Minibinder design against a Burkholderiaceae cupin type-2 domain-containing protein

Target sequence: MHRHRPVTVIRSVSAAAIFAGCAGAFAQASQPAAAAAPPSAPPLSAQIINMGGMAPDEIGPVIAEMGTLRTKTLVTAANGTVGVQVGTVAKHTHTYSDEIQYVMSGTATVWLDNAPREVRAGDLIVIPRGVVHGTLTTSTDFKSMAIKLPPQRAGDTRKVP

Starting binder: QLEKILKILKQLLKQLREMLKEVKKKNPKGKPKPKTFFDNDDDDDYVVEKQTPEEALLNQIIVFLEFIIDIIESELK

Predicted starting complex, target first:
Amino acid sequence: MHRHRPVTVIRSVSAAAIFAGCAGAFAQASQPAAAAAPPSAPPLSAQIINMGGMAPDEIGPVIAEMGTLRTKTLVTAANGTVGVQVGTVAKHTHTYSDEIQYVMSGTATVWLDNAPREVRAGDLIVIPRGVVHGTLTTSTDFKSMAIKLPPQRAGDTRKVP
Amino acid sequence: QLEKILKILKQLLKQLREMLKEVKKKNPKGKPKPKTFFDNDDDDDYVVEKQTPEEALLNQIIVFLEFIIDIIESELK
């Protein structure tokens, strides 16, 4: 069990001690500390929000450049946002935030990356940043929850052709 | 058959885009209301350009038609 002592690599006992110290420091350095939370994010408040009952005019004005989209952010946390969306939205990307959508009601054709896909209530749509996506509603009651991870910042949404 | 339909839809899209340009020339928009696009919570911070009802309708039709064209093109692959 003491084979490390008799070879030149056996300065490995001293090298192992140095290695252990370096490995400890390296392991600490190779596992980056979690980034500090953004200082401006408020704490969450306990609440219940009835997104299913929100009428389109309670959500927001139509963003006609994008189609018939209405959207509203309902919850803002340090690591993400939760909002509600209705209406058709032209193809776009998010350059900074990932997006997850949950279809709450209705039906739509969602453009996801390079292909259209039909979605319906109960579907979860995962949209990594940089992925081209859009929504063509196929029912008048289409509504989705949208989660952004992390919260969007200026320039995150880019319309594509 | 879809290729003929696609050609017609693209011609219509071109005409609608030209109509939108003409409508915009007749009704120059006011400047967008200042909004903070640099917040982490900016879905409500879309710049809503003041559009006439005519401009808004044309934009909506154009977006719908662009989707239909994209869907047809994907099926032709």
């Amino acid at each position: 069990m003491h084979r490390h002592r008799p070879v030149t690599v056996i300065r490995s006992v001293s090298a192992a001690a140095i290695f252990a110290g370096c490995a400890g420091a390296f392991a600490q350095a190779s596992q980056p500390a979690a980034a500090a939370a953004p200082p401006s994010a408020p704490p969450l408040s306990a609440q219940i929000i009835n997104m299913g009952g929100m009428a389109p005019d309670e959500i927001g004005p139509v963003i006609a450049e994008m189609g018939t989209l209405r959207t509203k952010t309902l919850v803002t946390a340090a690591n993400g946002t939760v909002g509600v969306q209705v209406g058709t939205v032209a193809k776009h990307t998010h350059t900074y935030s990932d997006e997850i959508q949950y279809v709450m009601s209705g039906t739509a054709t969602v453009w996801l990356d390079n292909a259209p896909r039909e979605v319906r209530a109960g579907d979860l749509i995962v949209i990594p940043r940089g992925v081209v996506h859009g929504t063509l509603t196929t029912s008048t009651d289409f509504k989705s929850m949208a989660i952004k991870l992390p919260p969007q910042r200026a320039g995150d949404t880019r319309k594509v052709p | 058959q879809l290729e003929k339909i696609l050609k017609i839809l693209k011609q219509l899209l071109k005409q609608l885009r030209e109509m939108l340009k003409e409508v915009k020339k007749k009704n120059p928009k006011g400047k967008p209301k200042p909004k903070t696009f640099f917040d982490n919570d900016d879905d409500d911070d879309y710049v809503v350009e003041k559009q006439t009802p005519e401009e808004a309708l044309l934009n909506q039709i154009i977006v719908f038609l662009e989707f239909i064209i994209d869907i047809i093109e994907s099926e032709l692959k």

All structures and effects here are computed rather than measured, and come from comparing how predicted interfaces score.

Round 1. The binder mutation F67M scores below the starting design, which remains the incumbent. F67, on the binder's second helix, lies against target W111, G134, T135 and L136. With methionine the complex cannot be placed reliably. A flat, rigid ring may suit this largely nonpolar patch better than a flexible chain does, at least in this background.

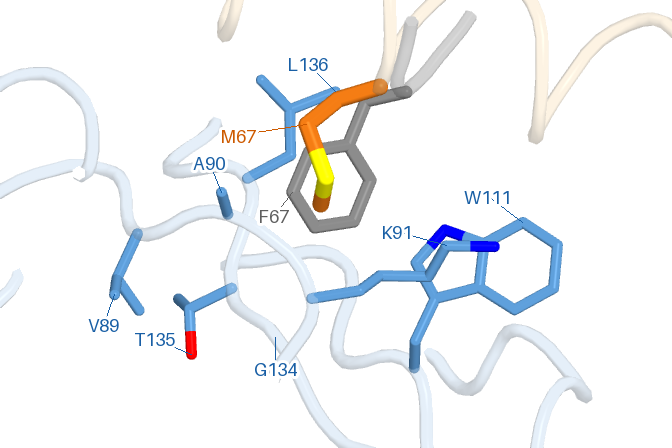
Binder F67M near target W111, G134, T135 and L136, with the old side chain gray, the new one orange and target residues blue. Throughout, dashed lines are the polar contacts of just the one model drawn; a bond that most other predictions lack is treated as absent in the text.

Round 2. P34L with N59K is computed to be favorable, and the pair becomes the incumbent. Binder loop position 34 has no lasting target contact before or after. On the second helix, K59 lies against target A64 and E65 as the asparagine did, and binder Y46 gains contact with target M66. A positive charge beside E65 plausibly helps, but neither mutation is tested alone.

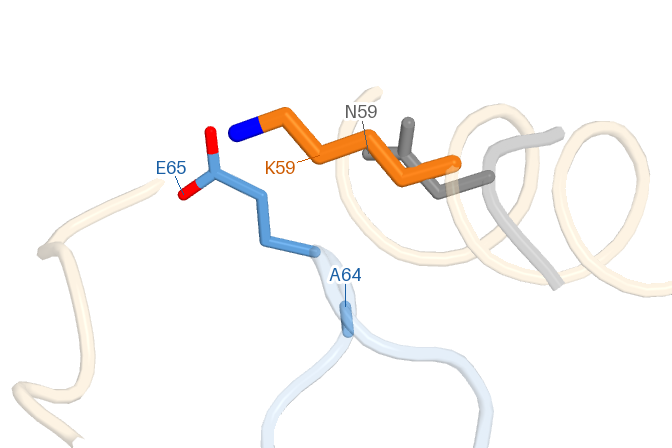
Binder N59K beside target A64 and E65.

Round 3. D45N with V63H scores far below the incumbent and is dropped. In the incumbent, binder loop residue D45 hydrogen bonds to target Q152, and V63 on the second helix nestles against target M66, G67 and A90. The variant has no dependable binding mode. Histidine may be too large and polar for the valine's site, although the loss of the aspartate could also contribute.

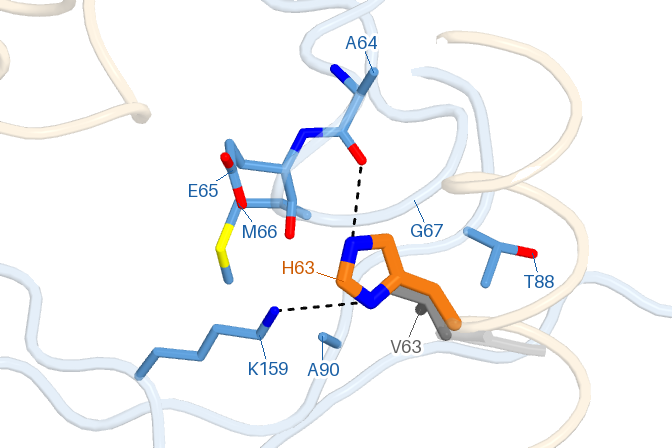
Binder V63H among target M66, G67 and A90.

Round 4. K59V with V63W is strongly disfavored by the calculation, so the incumbent stays. The pair removes the lysine beside target E65 and puts tryptophan where valine met target M66, G67 and A90. The prediction again fails to settle on an arrangement. Both variants that enlarge binder position 63 fare badly, which suggests limited room there, though each carries a second mutation.

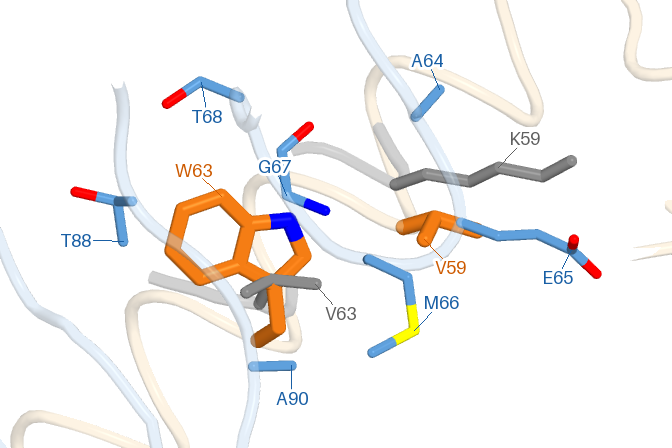
Binder V63W and K59V near target A64, E65, M66, G67 and A90.

Round 5. Y46S with D70F is inferior by the score and is not kept. Binder Y46 reaches from the loop across target I63, M66, L69, T71 and T157, a surface too broad for serine to cover. D70, on the second helix, forms a salt bridge with target K91 and touches target W111, and phenylalanine cannot supply that charge. Either loss could explain why the variant's placement is uncertain.

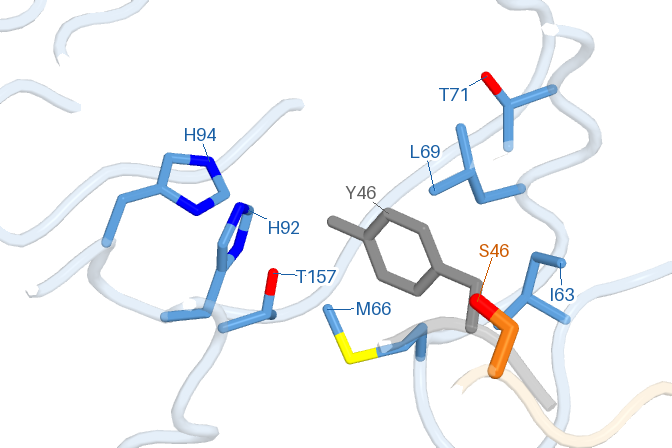
Binder Y46S near target I63, M66, L69, T71 and T157.

Round 6. D43F is favored by the calculation and becomes the incumbent. The aspartate in the binder's loop only grazes target T73, whereas phenylalanine settles among target M66, L69, V89, H92 and T157. Burying a ring in these mostly nonpolar surroundings is the likely benefit. The binder also shifts, so that its D42 forms a salt bridge with target K148 and touches Q152, while approaching the like charge of target E99. Binder Y46 leaves target I63, and binder E49 moves away from a potentially repulsive neighbor, target E65.

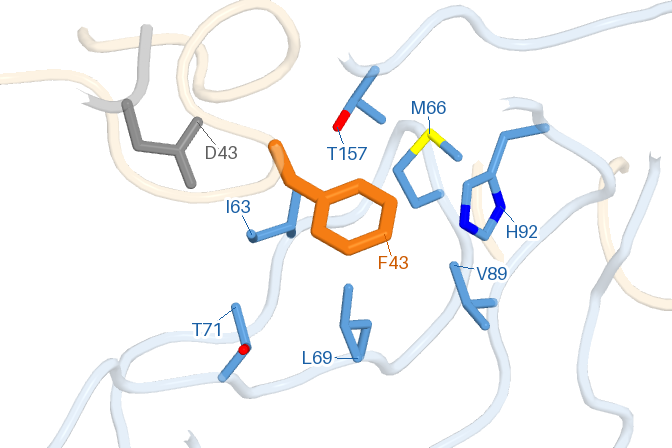
Binder D43F among target M66, L69, V89, H92 and T157, with the old binder superimposed on the new pose.

Round 7. D42E with F67M is computed to be unfavorable and is discarded. Binder E42 keeps the salt bridge to target K148 and a backbone hydrogen bond with T157, and remains close to E99. It gives up the aspartate's other hydrogen bonds to target Q152 and T157 and makes one to T71. Binder M67 holds target G134, T135 and L136 but loses W111, while binder I71 gains target T109. The altered hydrogen bonding or the lost W111 contact could account for the decline.

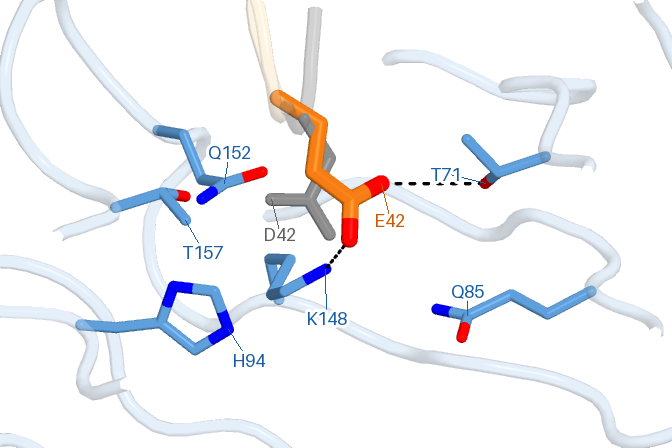
Binder D42E near target T71, K148, Q152 and T157.

Round 8. K35R with N40S scores about level with the incumbent, which is retained. Binder loop position 35 skims target A154 as lysine, and A154 and G155 as arginine. Binder S40 still touches target R153 but lacks the asparagine's hydrogen bond to that residue's backbone and its contact with A154. These loop contacts appear to count for little.

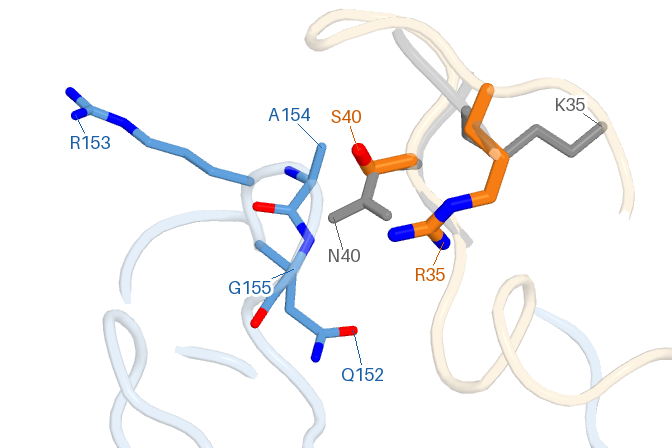
Binder N40S and K35R near target R153, A154 and G155.

Round 9. D42N with D70I is far inferior by the score and is set aside. The pair neutralizes the binder aspartates that form salt bridges with target K148 and K91, respectively, and no reliable complex emerges. As in round 5, a nonpolar residue at position 70 accompanies a poorer result. This suggests that the charge matters, but the two losses cannot be separated.

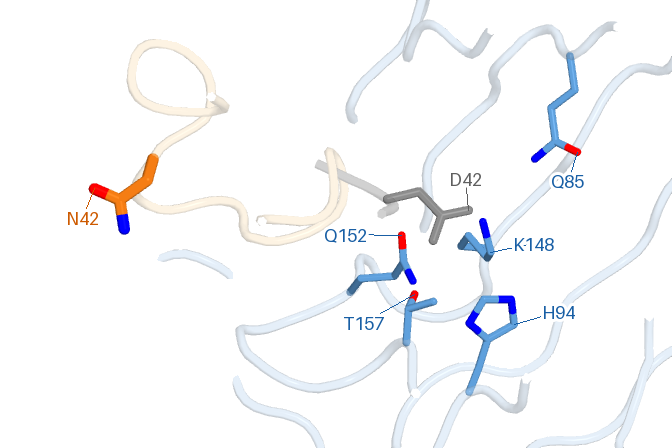
Binder D42N near target K148, Q152 and T157, with the variant superimposed on the earlier design's pose.

Round 10. F38K with S74Y scores above the incumbent and replaces it. Binder loop residue F38 rests on target P38 and P39, while lysine there finds no consistent partner. Near the end of the second helix, S74 touches target W111 and P116, and tyrosine instead lies against A115 and P116. Aromatic rings often stack well on proline, which may explain the gain, though the change at position 38 could share in it.

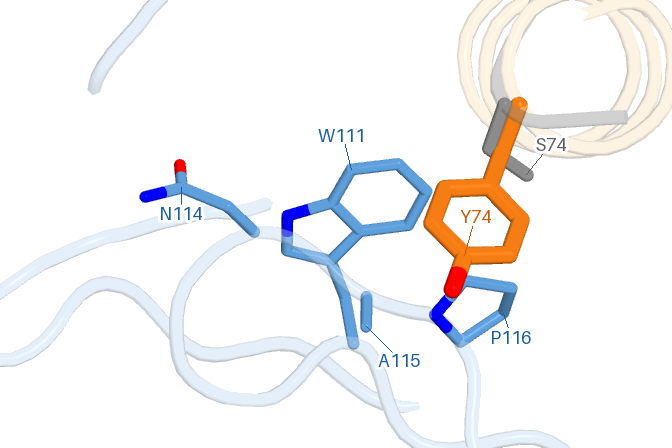
Binder S74Y near target W111, A115 and P116.

Round 11. A56S with F64V is superior by the score, and both mutations carry forward in the new incumbent. Both sit on the binder's second helix, where position 56 only brushes target A64 before and after. Binder position 64 trades the phenylalanine's contact with target L136 for a valine contact with T88. Binder V48 now reaches target E65, and binder Q60 reaches target V62. The smaller side chain may let the helix seat more closely, but its effect is not isolated.

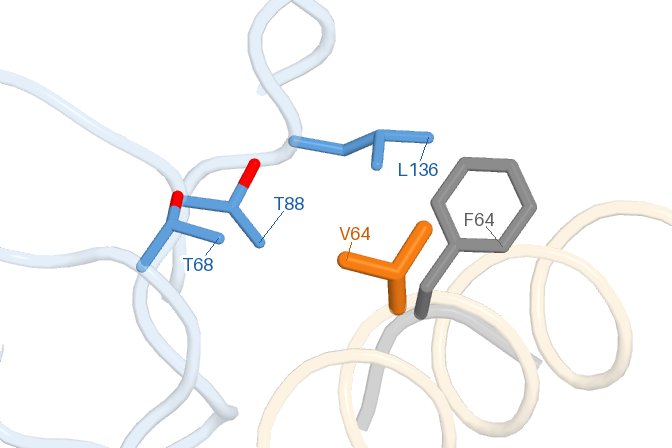
Binder F64V near target T68, T88 and L136.

Round 12. F37M with N40A is computed to be roughly neutral, and the incumbent stands. Binder loop position 37 has no persistent target contact with either side chain. N40 by now only grazes target T73, and alanine loses even that. Little at the interface seems to depend on either residue.

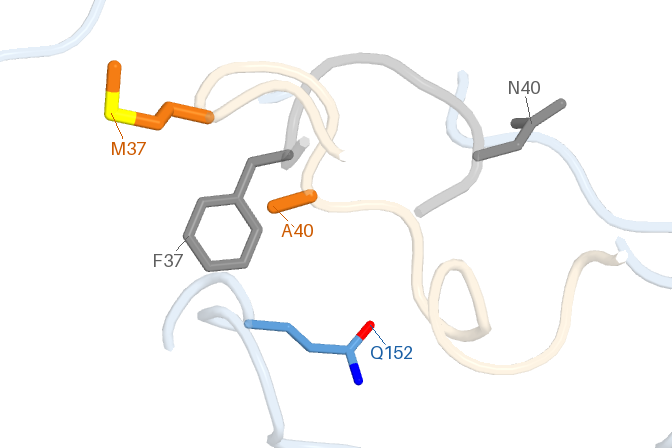
Binder N40A and F37M with target Q152, the old binder superimposed on the new pose.

Round 13. Q51H with Q60Y scores far below the incumbent and is not adopted. In the binder's loop, H51 turns a glancing contact with target A64 into a fuller one and hydrogen bonds to target E65. On the helix, however, Q60 fits along target V62, A64, G67 and T68, and tyrosine keeps only T68. Binder V64 moves from target T88 to L136, and binder I71 loses target T109. The bulky ring may unseat the helix, outweighing anything the histidine adds.

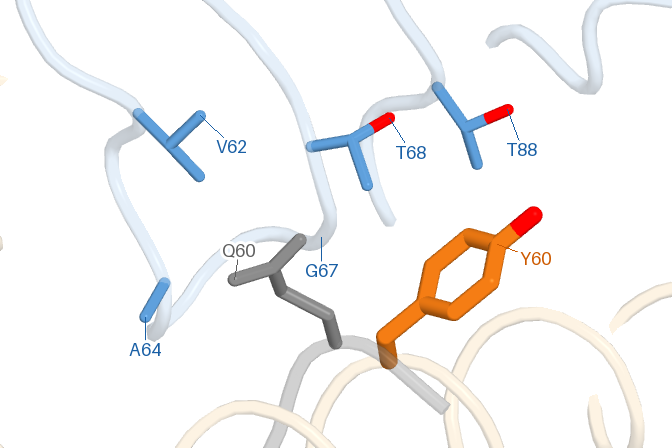
Binder Q60Y near target V62, A64, G67 and T68.

Round 14. D45L leaves the score essentially unchanged and is not carried forward. Binder D45 now only skims target G155, and leucine does little more at A154 and G155. Binder D42 loses its salt bridge to target K148, its hydrogen bond to Q152 and its backbone hydrogen bond with T157. Meanwhile, binder D41 hydrogen bonds to target T71, and binder F37 and D42 meet target A154. The loop seems able to exchange one set of contacts for another.

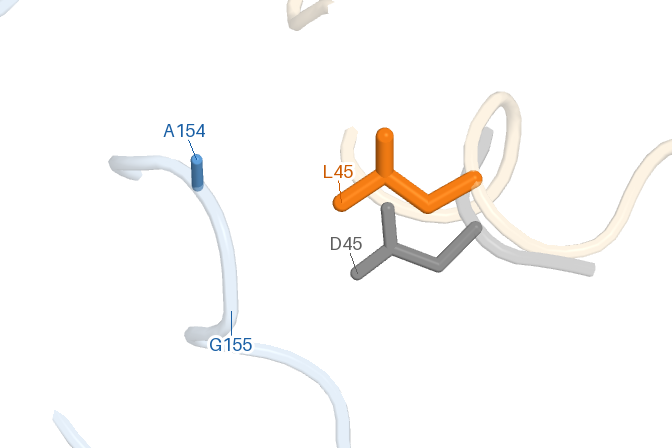
Binder D45L beside target A154 and G155.

Round 15. I71L is neither favored nor disfavored by the calculation, so the incumbent holds. On the binder's second helix, leucine keeps the isoleucine's contacts with target T109 and P116 and adds W111, while binder D70 loses its contact with W111. The site appears to accept either of these similarly sized nonpolar side chains.

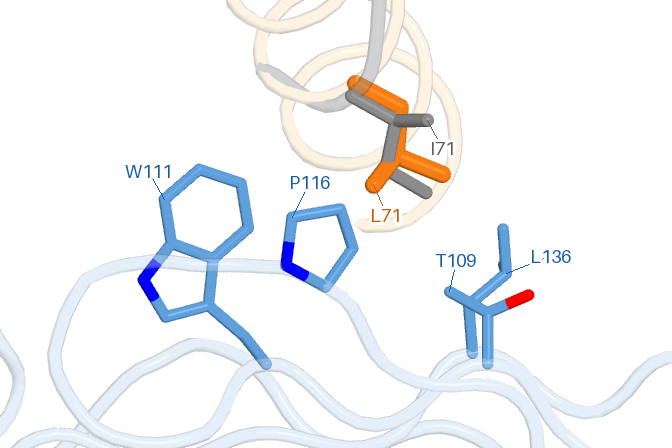
Binder I71L near target T109, W111 and P116.

Round 16. F67M with I71L scores about the same as the incumbent, which is kept. This time binder M67 retains target W111, G134, T135 and L136 and also reaches V89 and A90. Binder L71 touches target W111 and P116 but not T109. Binder Y46 gains target R158, and binder I68 gains target L136. Set beside rounds 1 and 7, this suggests that methionine can fill the site when its surroundings allow, though it never comes with an improvement.

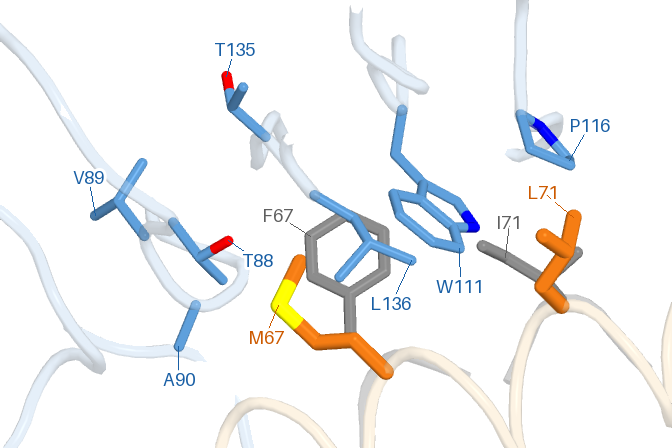
Binder F67M and I71L near target V89, A90, W111, P116, T135 and L136.

The best design overall is the incumbent from round 11, carrying P34L, F38K, D43F, A56S, N59K, F64V and S74Y. It scores far above the starting design, and its interface is predicted with confidence.

Final binder: QLEKILKILKQLLKQLREMLKEVKKKNPKGKPKLKTFKDNDDFDDYVVEKQTPEESLLKQIIVVLEFIIDIIEYELK

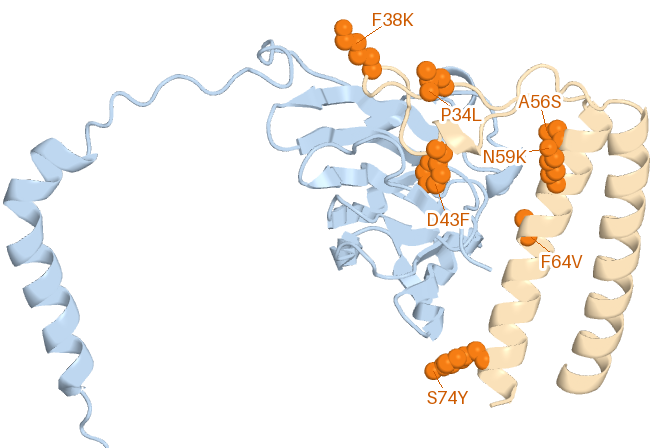
The whole final complex, with the target pale blue, the binder pale orange and side chains that differ from the start shown as orange spheres.

The predictions favor a binder that engages this target with both a loop and a helix. In the loop, the clearest gain is an aromatic ring at position 43, set among target I63, M66, L69, V89, H92 and T157. Binder Y46 adds a broad contact over target E65, M66, T157 and K159. Aspartate is the preferred residue tried at binder position 42, facing target K148, Q152 and T157, although its bonds can be traded for others. Binder positions 35, 37, 40 and 45 tolerate the changes made in the neutral rounds.

Along the helix, the predictions favor compact nonpolar residues at 63 and 64, against target M66, G67, A90 and T88, and glutamine at 60. Binder K59 and D70 complement the charges of target E65 and K91. Phenylalanine is the more dependable choice at 67, over target W111 and L136. Isoleucine or leucine suits 71, and tyrosine suits 74, both beside target P116.

The calculations argue against bulky rings at binder positions 60 and 63, a small residue at 46 and a nonpolar one at 70. Each of these cautions comes from paired mutations, so it is less certain than the preference for phenylalanine at 43.